Shaping a nanobody against a DUF3223 domain

The starting design is a nanobody modelled against a largely helical patch of a DUF3223 domain-containing protein from Streptomyces phaeochromogenes. All structures and binding effects here come from computation, not measurement.

Target: MAKVWVGTREFPSKASVTAEYQRILAKYPGDAAAVPAGSQRVTGSDDEAFIRDLIASHPDIVEKTGSGIDHFEVRHYDFGTRGVCLVRTDGTDIDVSLPWSVKHLPTTPPQ

Starting binder: QVQLVESGGGLVQPGRSLRLSCAASGYLFSVYPSAWYRQAPGKQRELVASIIIIGKTNYADSVKGRFTISRDNGKNTVYLQMNSLKPEDTAVYYCNVNLGGYWGQGTQVTVSS

A model of the two together, with the target as the first chain:
Amino acid sequence: MAKVWVGTREFPSKASVTAEYQRILAKYPGDAAAVPAGSQRVTGSDDEAFIRDLIASHPDIVEKTGSGIDHFEVRHYDFGTRGVCLVRTDGTDIDVSLPWSVKHLPTTPPQ
Amino acid sequence: QVQLVESGGGLVQPGRSLRLSCAASGYLFSVYPSAWYRQAPGKQRELVASIIIIGKTNYADSVKGRFTISRDNGKNTVYLQMNSLKPEDTAVYYCNVNLGGYWGQGTQVTVSS
């Protein structure tokens, strides 16, 4: 298993990063009355920082950011999966795949 | 505290080249995405070029083939090489790091016939 980095933070494996983001997203169980139903804004500053550092590995992240990141929401999908939506400063939003972000994590320590 | 210092702007004739630099302190370009944006008077800021952690670059259609983004991790600096400049490239150019987290103050590029 190859070590990976999320920002400056070392992880022993991609699987360990997956476990960590699942732990973080579980903190945001959602509001059934929200739109979309069950979504919830990420409000913990450490959680937001981790999500930001993780999605920085997504190959299309700069395009997905668009006008700029306003905040993140946790959204809930079939079979109990959770994902992250990037809400932009212009009010539009877009999903960012966390599994795809994990796949592209750097395996070289930050310089 | 992250500080970004842009340089390399100026007034040039069409067809000429400029190289913009963005040097950071307190932040590692090798760890986070970087981008150049530009804003002309009366227009919205637009993405010009980006480079992500693994080195993949993307460009706006209007600059493809003319502009090149690169980085030097040893110097903690990101560059924008701008060739074949056109009057339409006139704008303030901004360095951006970490997906809008940090911005430089901007450097003016003026391309005048």
């Amino acid at each position: 298993m190859a070590k990976v980095w999320v920002g400056t933070r070392e992880f022993p494996s991609k699987a360990s990063v997956t476990a960590e983001y699942q732990r973080i997203l579980a903190k945001y169980p959602g509001d059934a009355a929200a739109v979309p139903a069950g979504s919830q804004r990420v409000t913990g500053s450490d959680d937001e920082a981790f999500i930001r550092d993780l999605i920085a590995s997504h190959p299309d992240i700069v395009e997905k950011t668009g006008s700029g990141i306003d905040h993140f929401e946790v959204r809930h999908y079939d079979f109990g999966t959770r994902g992250v939506c990037l809400v932009r400063t212009d009010g539009t939003d877009i999903d960012v795949s966390l599994p795809w972000s994990v796949k592209h994590l750097p395996t070289t320590p930050p310089q | 505290q992250v500080q970004l210092v842009e340089s390399g702007g100026g007034l040039v004739q069409p067809g000429r080249s400029l190289r913009l630099s963005c040097a950071a302190s307190g932040y590692l370009f090798s760890v986070y995405p970087s981008a150049w944006y530009r804003q002309a008077p009366g227009k919205q800021r637009e993405l010009v070029a980006s480079i992500i952690i693994i080195g993949k670059t993307n460009y706006a259609d209007s600059v493809k083939g003319r502009f090149t983004i690169s980085r030097d991790n040893g110097k903690n600096t990101v560059y924008l090489q701008m060739n074949s400049l056109k009057p339409e490239d006139t704008a303030v150019y901004y360095c951006n790091v970490n997906l809008g987290g940090y911005w430089g103050q901007g450097t003016q590029v003026t391309v005048s016939s």

Numbering runs sequentially along each chain, not by an antibody scheme, and residues are the binder's unless marked as the target's. In CDR1, L28 meets target Q111, V31 meets target G7 and P110, and P33 rests on target A56. Framework L47 and CDR2's S50 touch target V62. Also in CDR2, I52 meets target P59, I53 meets target A56 and P106, and K56 forms a salt bridge with target D60. In CDR3, N98 makes a backbone hydrogen bond to target R52, and L99 lies against target I61, V62 and I69. Each variant is built from and compared with the baseline, the best design so far.

1. G100 in CDR3 has no steady contact. Does G to L at position 100 weaken or strengthen the predicted grip? Result: It strengthens it, and this variant becomes the baseline. L100 lies against target R52, probably covering the nonpolar stem of that side chain, which glycine cannot do. P33 gains target I61, N98 gains target T65, and L99 trades target V62 for A56.

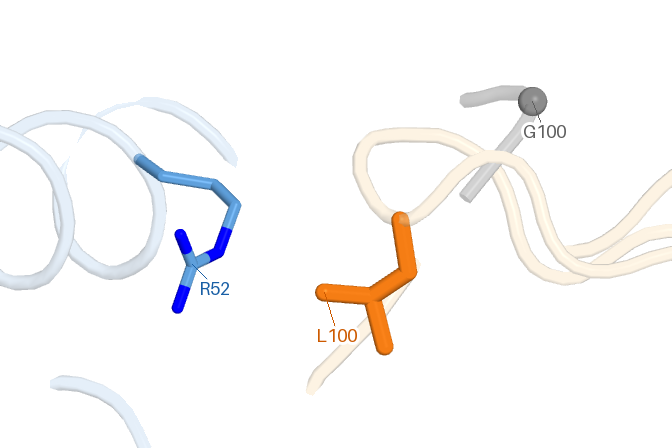
G to L at position 100 beside target R52, with the old binder laid onto the new pose, the old side chain gray, the new one orange and target residues blue. Dashes in these pictures mark polar contacts in a single prediction; some don't hold up in repeat predictions, and the text doesn't count them.

2. Y32 touches target D53 and A56 and hydrogen-bonds to the former, N98 touches target T65, and L100 touches target R52. Do Y to F at position 32, N to L at 98 and L to K at 100 improve modelled binding, or are they a liability? Result: They are a liability. F32 stays in contact but lacks the hydrogen-bonding hydroxyl, L98 shifts to target V62, and K100 puts a positive charge near target R52. Both the lost bond and charge repulsion are plausible costs.

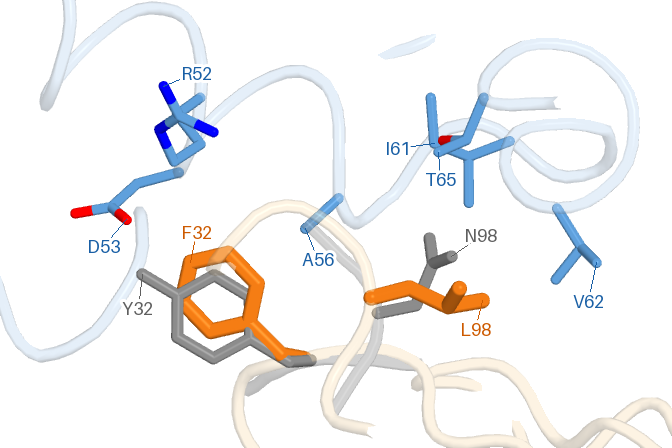
N to L at 98 and Y to F at 32, with target R52, D53, A56, V62 and T65.

3. N98 touches target T65. What would you expect N to Q at position 98 to do to binding, if anything? Result: Probably nothing, and the baseline stays. The longer amide reaches target V62 as well as T65, without a predicted benefit here.

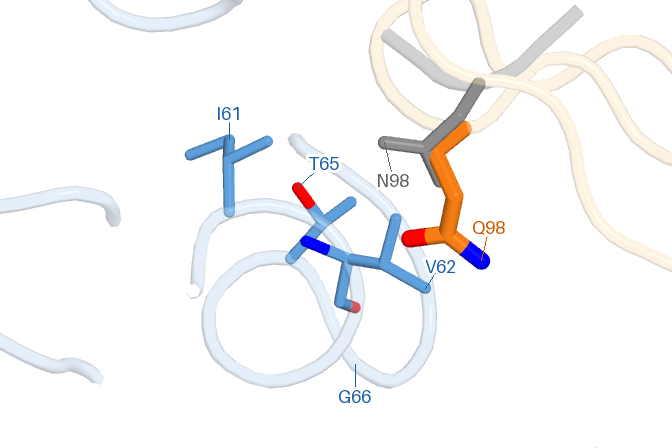
N to Q at 98, with target I61, V62, T65 and G66.

4. P33 sits against target A56, I61 and V62. Is the variant with P to W at position 33 predicted to bind worse than the baseline? Result: Yes, far worse. No reliable bound arrangement emerges. Tryptophan is probably too large for this spot, and losing proline may also loosen CDR1.

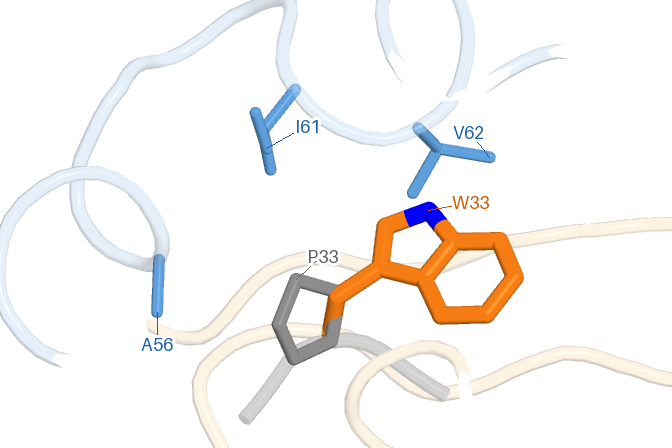
P to W at 33, laid onto the baseline pose, with target A56, I61 and V62.

5. I53 touches target A56, K56 has no steady partner in this baseline, and L100 touches target R52. Do I to F at position 53, K to R at 56 and L to W at 100 weaken or strengthen the predicted grip? Result: They weaken it greatly. F53 moves to target S57 and P106, and W100 reaches target R52 and I69. R56 forms a salt bridge with target D60 and a hydrogen bond to the backbone of target P59, while N98 loses target T65. The new contacts do not explain the decline, though the larger rings may fit poorly.

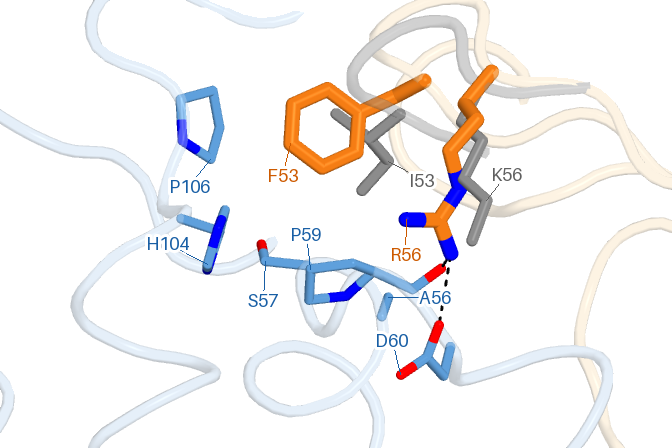
I to F at 53 and K to R at 56, with target A56, S57, P59, D60 and P106.

6. S50 touches target V62, and L99 rests on target A56, I61 and I69. Do S to H at position 50 and L to G at 99 improve modelled binding, or are they a liability? Result: They are a severe liability. H50 still meets target V62, but G99 offers only a backbone hydrogen bond to target R52. Leaving the hydrophobic patch uncovered is the likely cost, although histidine may contribute.

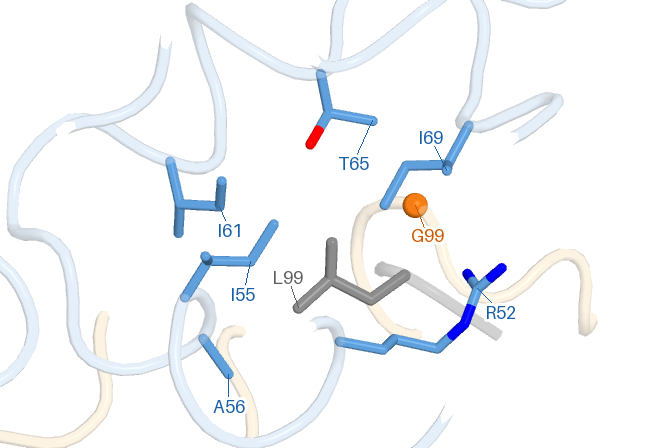
L to G at 99, with target R52, A56, I61 and I69.

7. F29 has no steady contact, V31 touches target G7 and P110, and N98 touches target T65. What would you expect from F to V at position 29, V to I at 31 and N to Q at 98? Result: Probably much stronger binding, and all three are carried forward. V29 remains without a partner, I31 keeps the same two, Q98 meets target V62, and L28 picks up target Q111. These modest shifts hardly explain the gain. Since Q98 alone was neutral, the CDR1 substitutions may help, on their own or together with it.

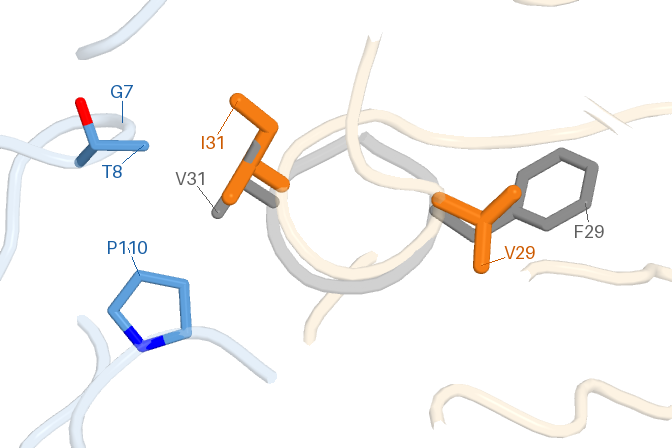
V to I at 31 and F to V at 29, with target G7, T8 and P110.

8. Y32 touches target R52 and hydrogen-bonds to target D53, I52 meets target P59, and I53 meets target A56, S57 and P106. With Y to D at position 32, I to F at 52 and I to V at 53, is predicted binding worse than the baseline's? Result: Yes, much worse. D32 holds no steady contact, F52 moves to target I61 and V62, and V53 loses target S57. S30 gains a hydrogen bond to the backbone of target P110. Replacing the ring with an acid near target D53 is a plausible cause, though untested alone.

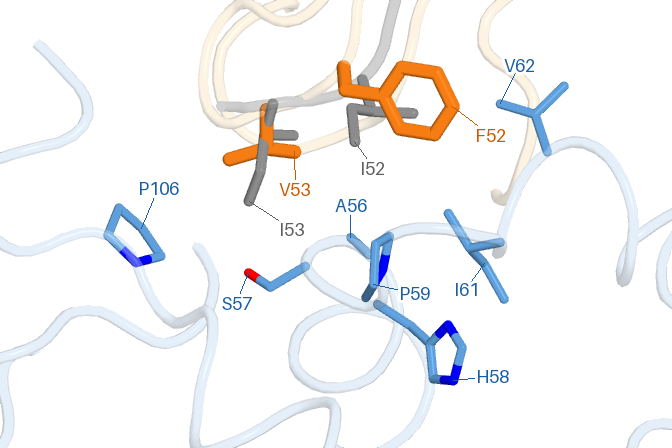
I to F at 52 and I to V at 53, with target A56, S57, P59, I61, V62 and P106.

9. L28 touches target Q111, while Y32 lies against target R52 and D53 and hydrogen-bonds to the latter. Do L to I at position 28 and Y to F at 32 weaken or strengthen the predicted grip? Result: They weaken it. I28 only grazes target T8 and Q111, and F32 retains just target R52. As in variant 2, the missing hydroxyl is a suspect, but it again has company.

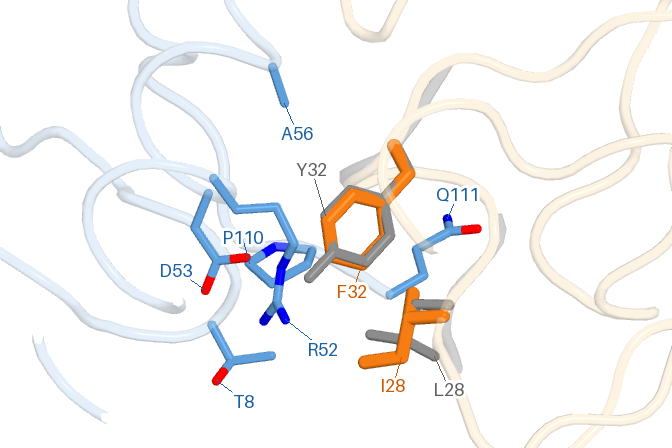
Y to F at 32 and L to I at 28, with target T8, R52, D53 and Q111.

10. I53 meets target A56, S57 and P106, L99 covers target R52, I55, A56, I61 and I69, and L100 touches target R52. Do I to W at position 53, L to T at 99 and L to V at 100 improve modelled binding, or are they a liability? Result: They are a major liability, leaving the binder's placement uncertain. Tryptophan may crowd its site while the two shorter side chains cover less nonpolar surface.

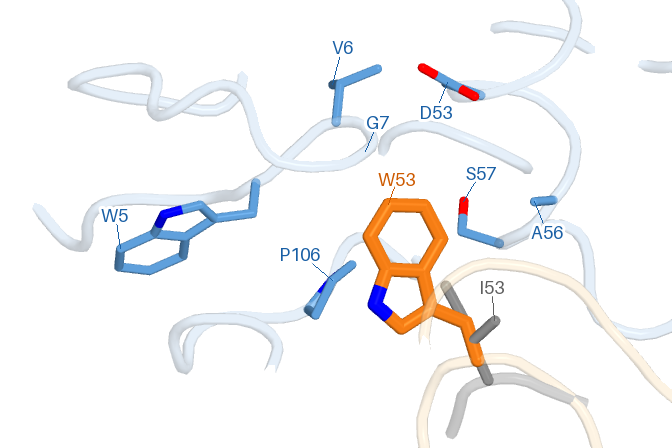
I to W at 53, with target D53, A56, S57 and P106.

11. S50 touches target V62, and L100 touches target R52. What would you expect S to T at position 50 and L to K at 100 to do to binding? Result: Probably weaken it. Both keep their partners. Y32 gains target A56 and L99 a backbone hydrogen bond to target R52, while I53 loses target S57. Lysine may again be a poor neighbour for arginine, though the contacts do not settle the cause.

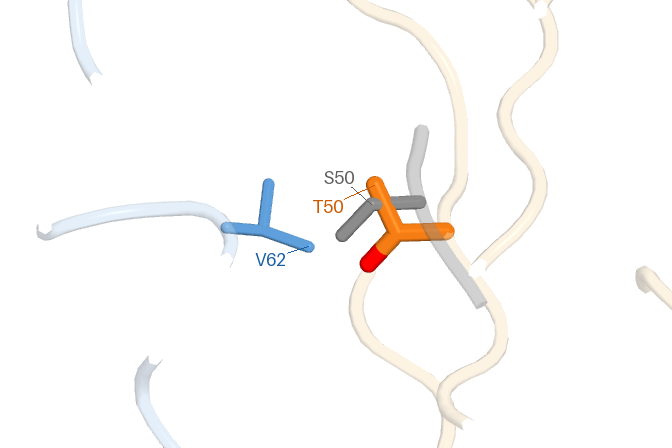
S to T at 50, with target V62.

12. S34 in CDR1 has no steady contact. Is the variant with S to T at position 34 predicted to bind worse than the baseline? Result: No, it is equivalent, and serine stays. T34 does not engage the target either, so the extra methyl group apparently matters little.

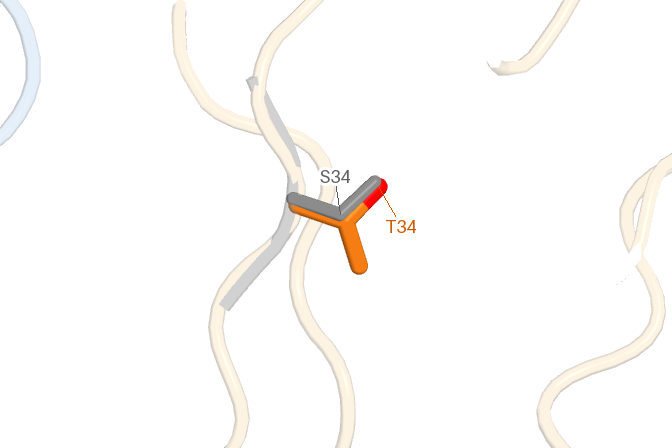
S to T at 34, with no target residue near enough to be drawn.

13. S30 only brushes target P110 and Q111, and S50 touches target V62. Do S to V at position 30 and S to F at 50 weaken or strengthen the predicted grip? Result: They strengthen it, and both join the baseline. V30 settles against target P110 and F50 against target V62, giving each a nonpolar partner. Q98 gains hydrogen bonds to the backbone of target V62 and G66, and Y32 gains target A56. These additions presumably outweigh I31 losing target P110 and L99 losing target I55.

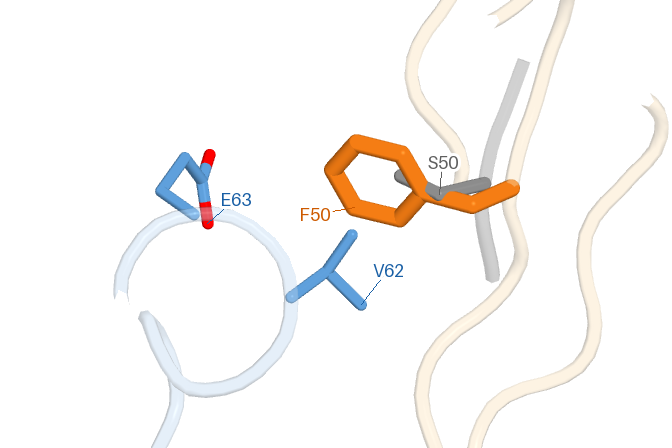
S to F at 50, with target V62 and E63.

14. I31 touches target G7, and F50 touches target V62. Q98 meets target V62 and T65 and makes its hydrogen bonds to the target backbone. Do I to L at position 31, F to R at 50 and Q to I at 98 improve modelled binding, or are they a liability? Result: They are a liability. L31 adds target P110, and R50 forms a salt bridge with target E63 and a hydrogen bond to the backbone of target P59. I98 touches target T65 and G68, but its side chain cannot hydrogen-bond, which may outweigh those gains.

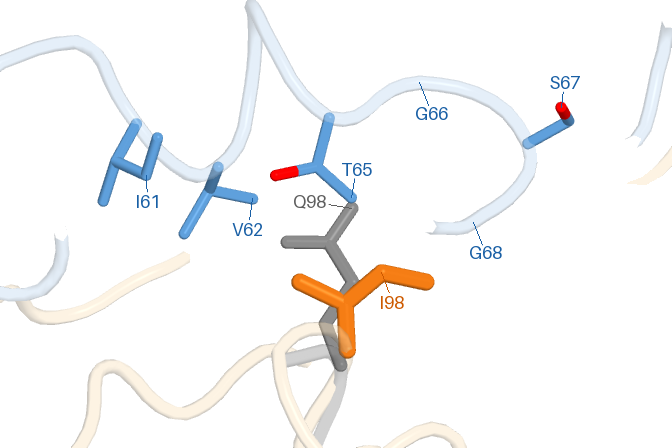
Q to I at 98, with target V62, T65, G66 and G68.

15. P33 touches target A56 and V62, and F50 shares the latter. What would you expect from P to K at position 33 and F to W at 50? Result: Probably much weaker binding, with no dependable model of the complex. A charge on this nonpolar surface, a larger ring, or both could be responsible.

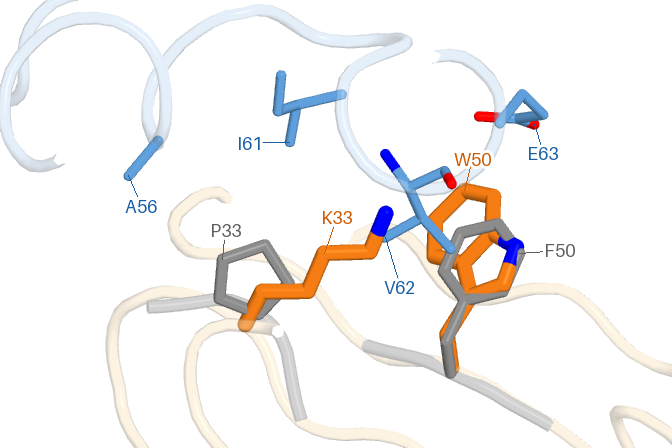
P to K at 33 and F to W at 50, laid onto the baseline pose, with target A56, I61, V62 and E63.

16. Q98 touches target V62 and T65 and hydrogen-bonds to the backbone of target V62 and G66. With Q to N at position 98, is predicted binding worse than the baseline's? Result: Yes, far worse. N98 keeps only target T65, its amide apparently too short to make those bonds. The two residues were equivalent in variant 3, where glutamine made no such bonds, so its value seems to depend on the surrounding substitutions.

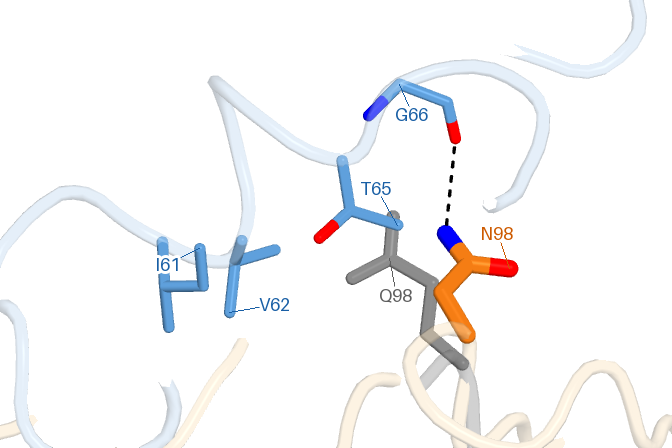
Q to N at 98, with target I61, V62, T65 and G66.

17. F50 rests on target V62. Does F to I at position 50 weaken or strengthen the predicted grip? Result: It weakens it. I50 still touches target V62 and L99 regains target I55, but Q98 loses target T65 and both hydrogen bonds. The ring may therefore help hold the arrangement in which Q98 reaches the target backbone.

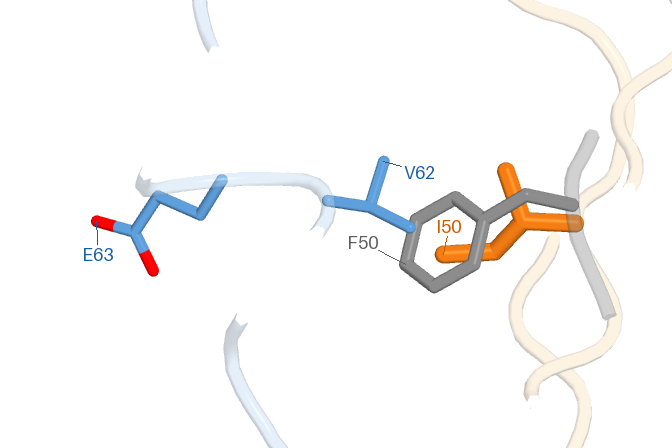
F to I at 50, with target V62 and E63.

18. Y32 lies against target R52, D53 and A56, hydrogen-bonding to the aspartate, and Q98 bonds to the backbone of target V62 and G66. Do Y to R at position 32 and Q to H at 98 improve modelled binding, or are they a liability? Result: They are a severe liability, and the binder cannot be placed with confidence. R32 might be repelled by target R52, and histidine may lack glutamine's reach.

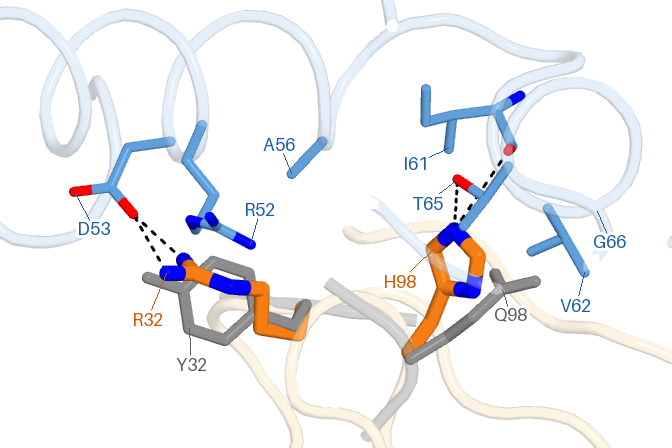
Q to H at 98 and Y to R at 32, with target R52, D53, A56, V62, T65 and G66.

19. Y32 holds the same partners, I52 touches target P59, and L99 covers target R52, A56, I61 and I69. What would you expect from Y to L at position 32, I to L at 52 and L to M at 99? Result: Probably much weaker binding, with no trustworthy bound structure. Leucine has neither tyrosine's ring nor its hydroxyl, although the two milder substitutions may also disturb the fit.

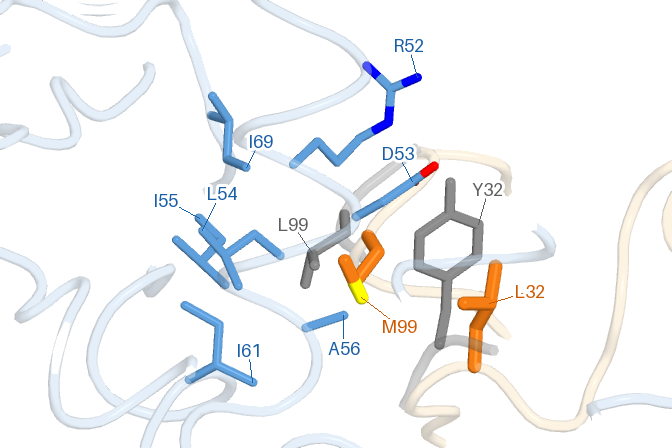
L to M at 99 and Y to L at 32, laid onto the baseline pose, with target R52, D53, A56, I61 and I69.

The best design overall is variant 13, which carries V29, V30, I31, F50, Q98 and L100. Its interface is confidently modelled, and it is predicted to bind far better than the starting design.

Final binder: QVQLVESGGGLVQPGRSLRLSCAASGYLVVIYPSAWYRQAPGKQRELVAFIIIIGKTNYADSVKGRFTISRDNGKNTVYLQMNSLKPEDTAVYYCNVQLLGYWGQGTQVTVSS

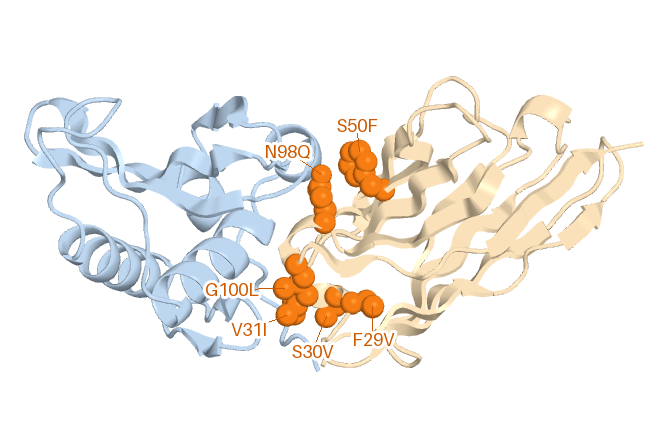
The whole final complex, with the target pale blue, the binder pale orange and the side chains that differ from the start as orange spheres.

The predictions favor a mostly nonpolar interface secured by a few hydrogen bonds. Single substitutions give the clearest guidance: leucine over glycine at position 100 against target R52, compact proline at 33 against target A56 and V62, phenylalanine over isoleucine at 50 against target V62, and glutamine at 98, long enough to bond to the backbone of target V62 and G66.

Evidence from combined substitutions is less direct. It favors tyrosine at 32 for target D53, leucine at 99 for the patch around target A56, I61 and I69, and isoleucines at 52 and 53 for target P59, A56 and P106. Aliphatic L28, V30 and I31 cover the target loops at P110 and G7.

The predictions argue against tryptophan at 33 and asparagine at 98 in the finished interface. More tentatively, they disfavor large rings at 52 and 53, shrinking L99, removing the hydroxyl of Y32, and placing a positive charge beside target R52. Salt bridges to target D60 or E63 do not rescue the variants that gain them.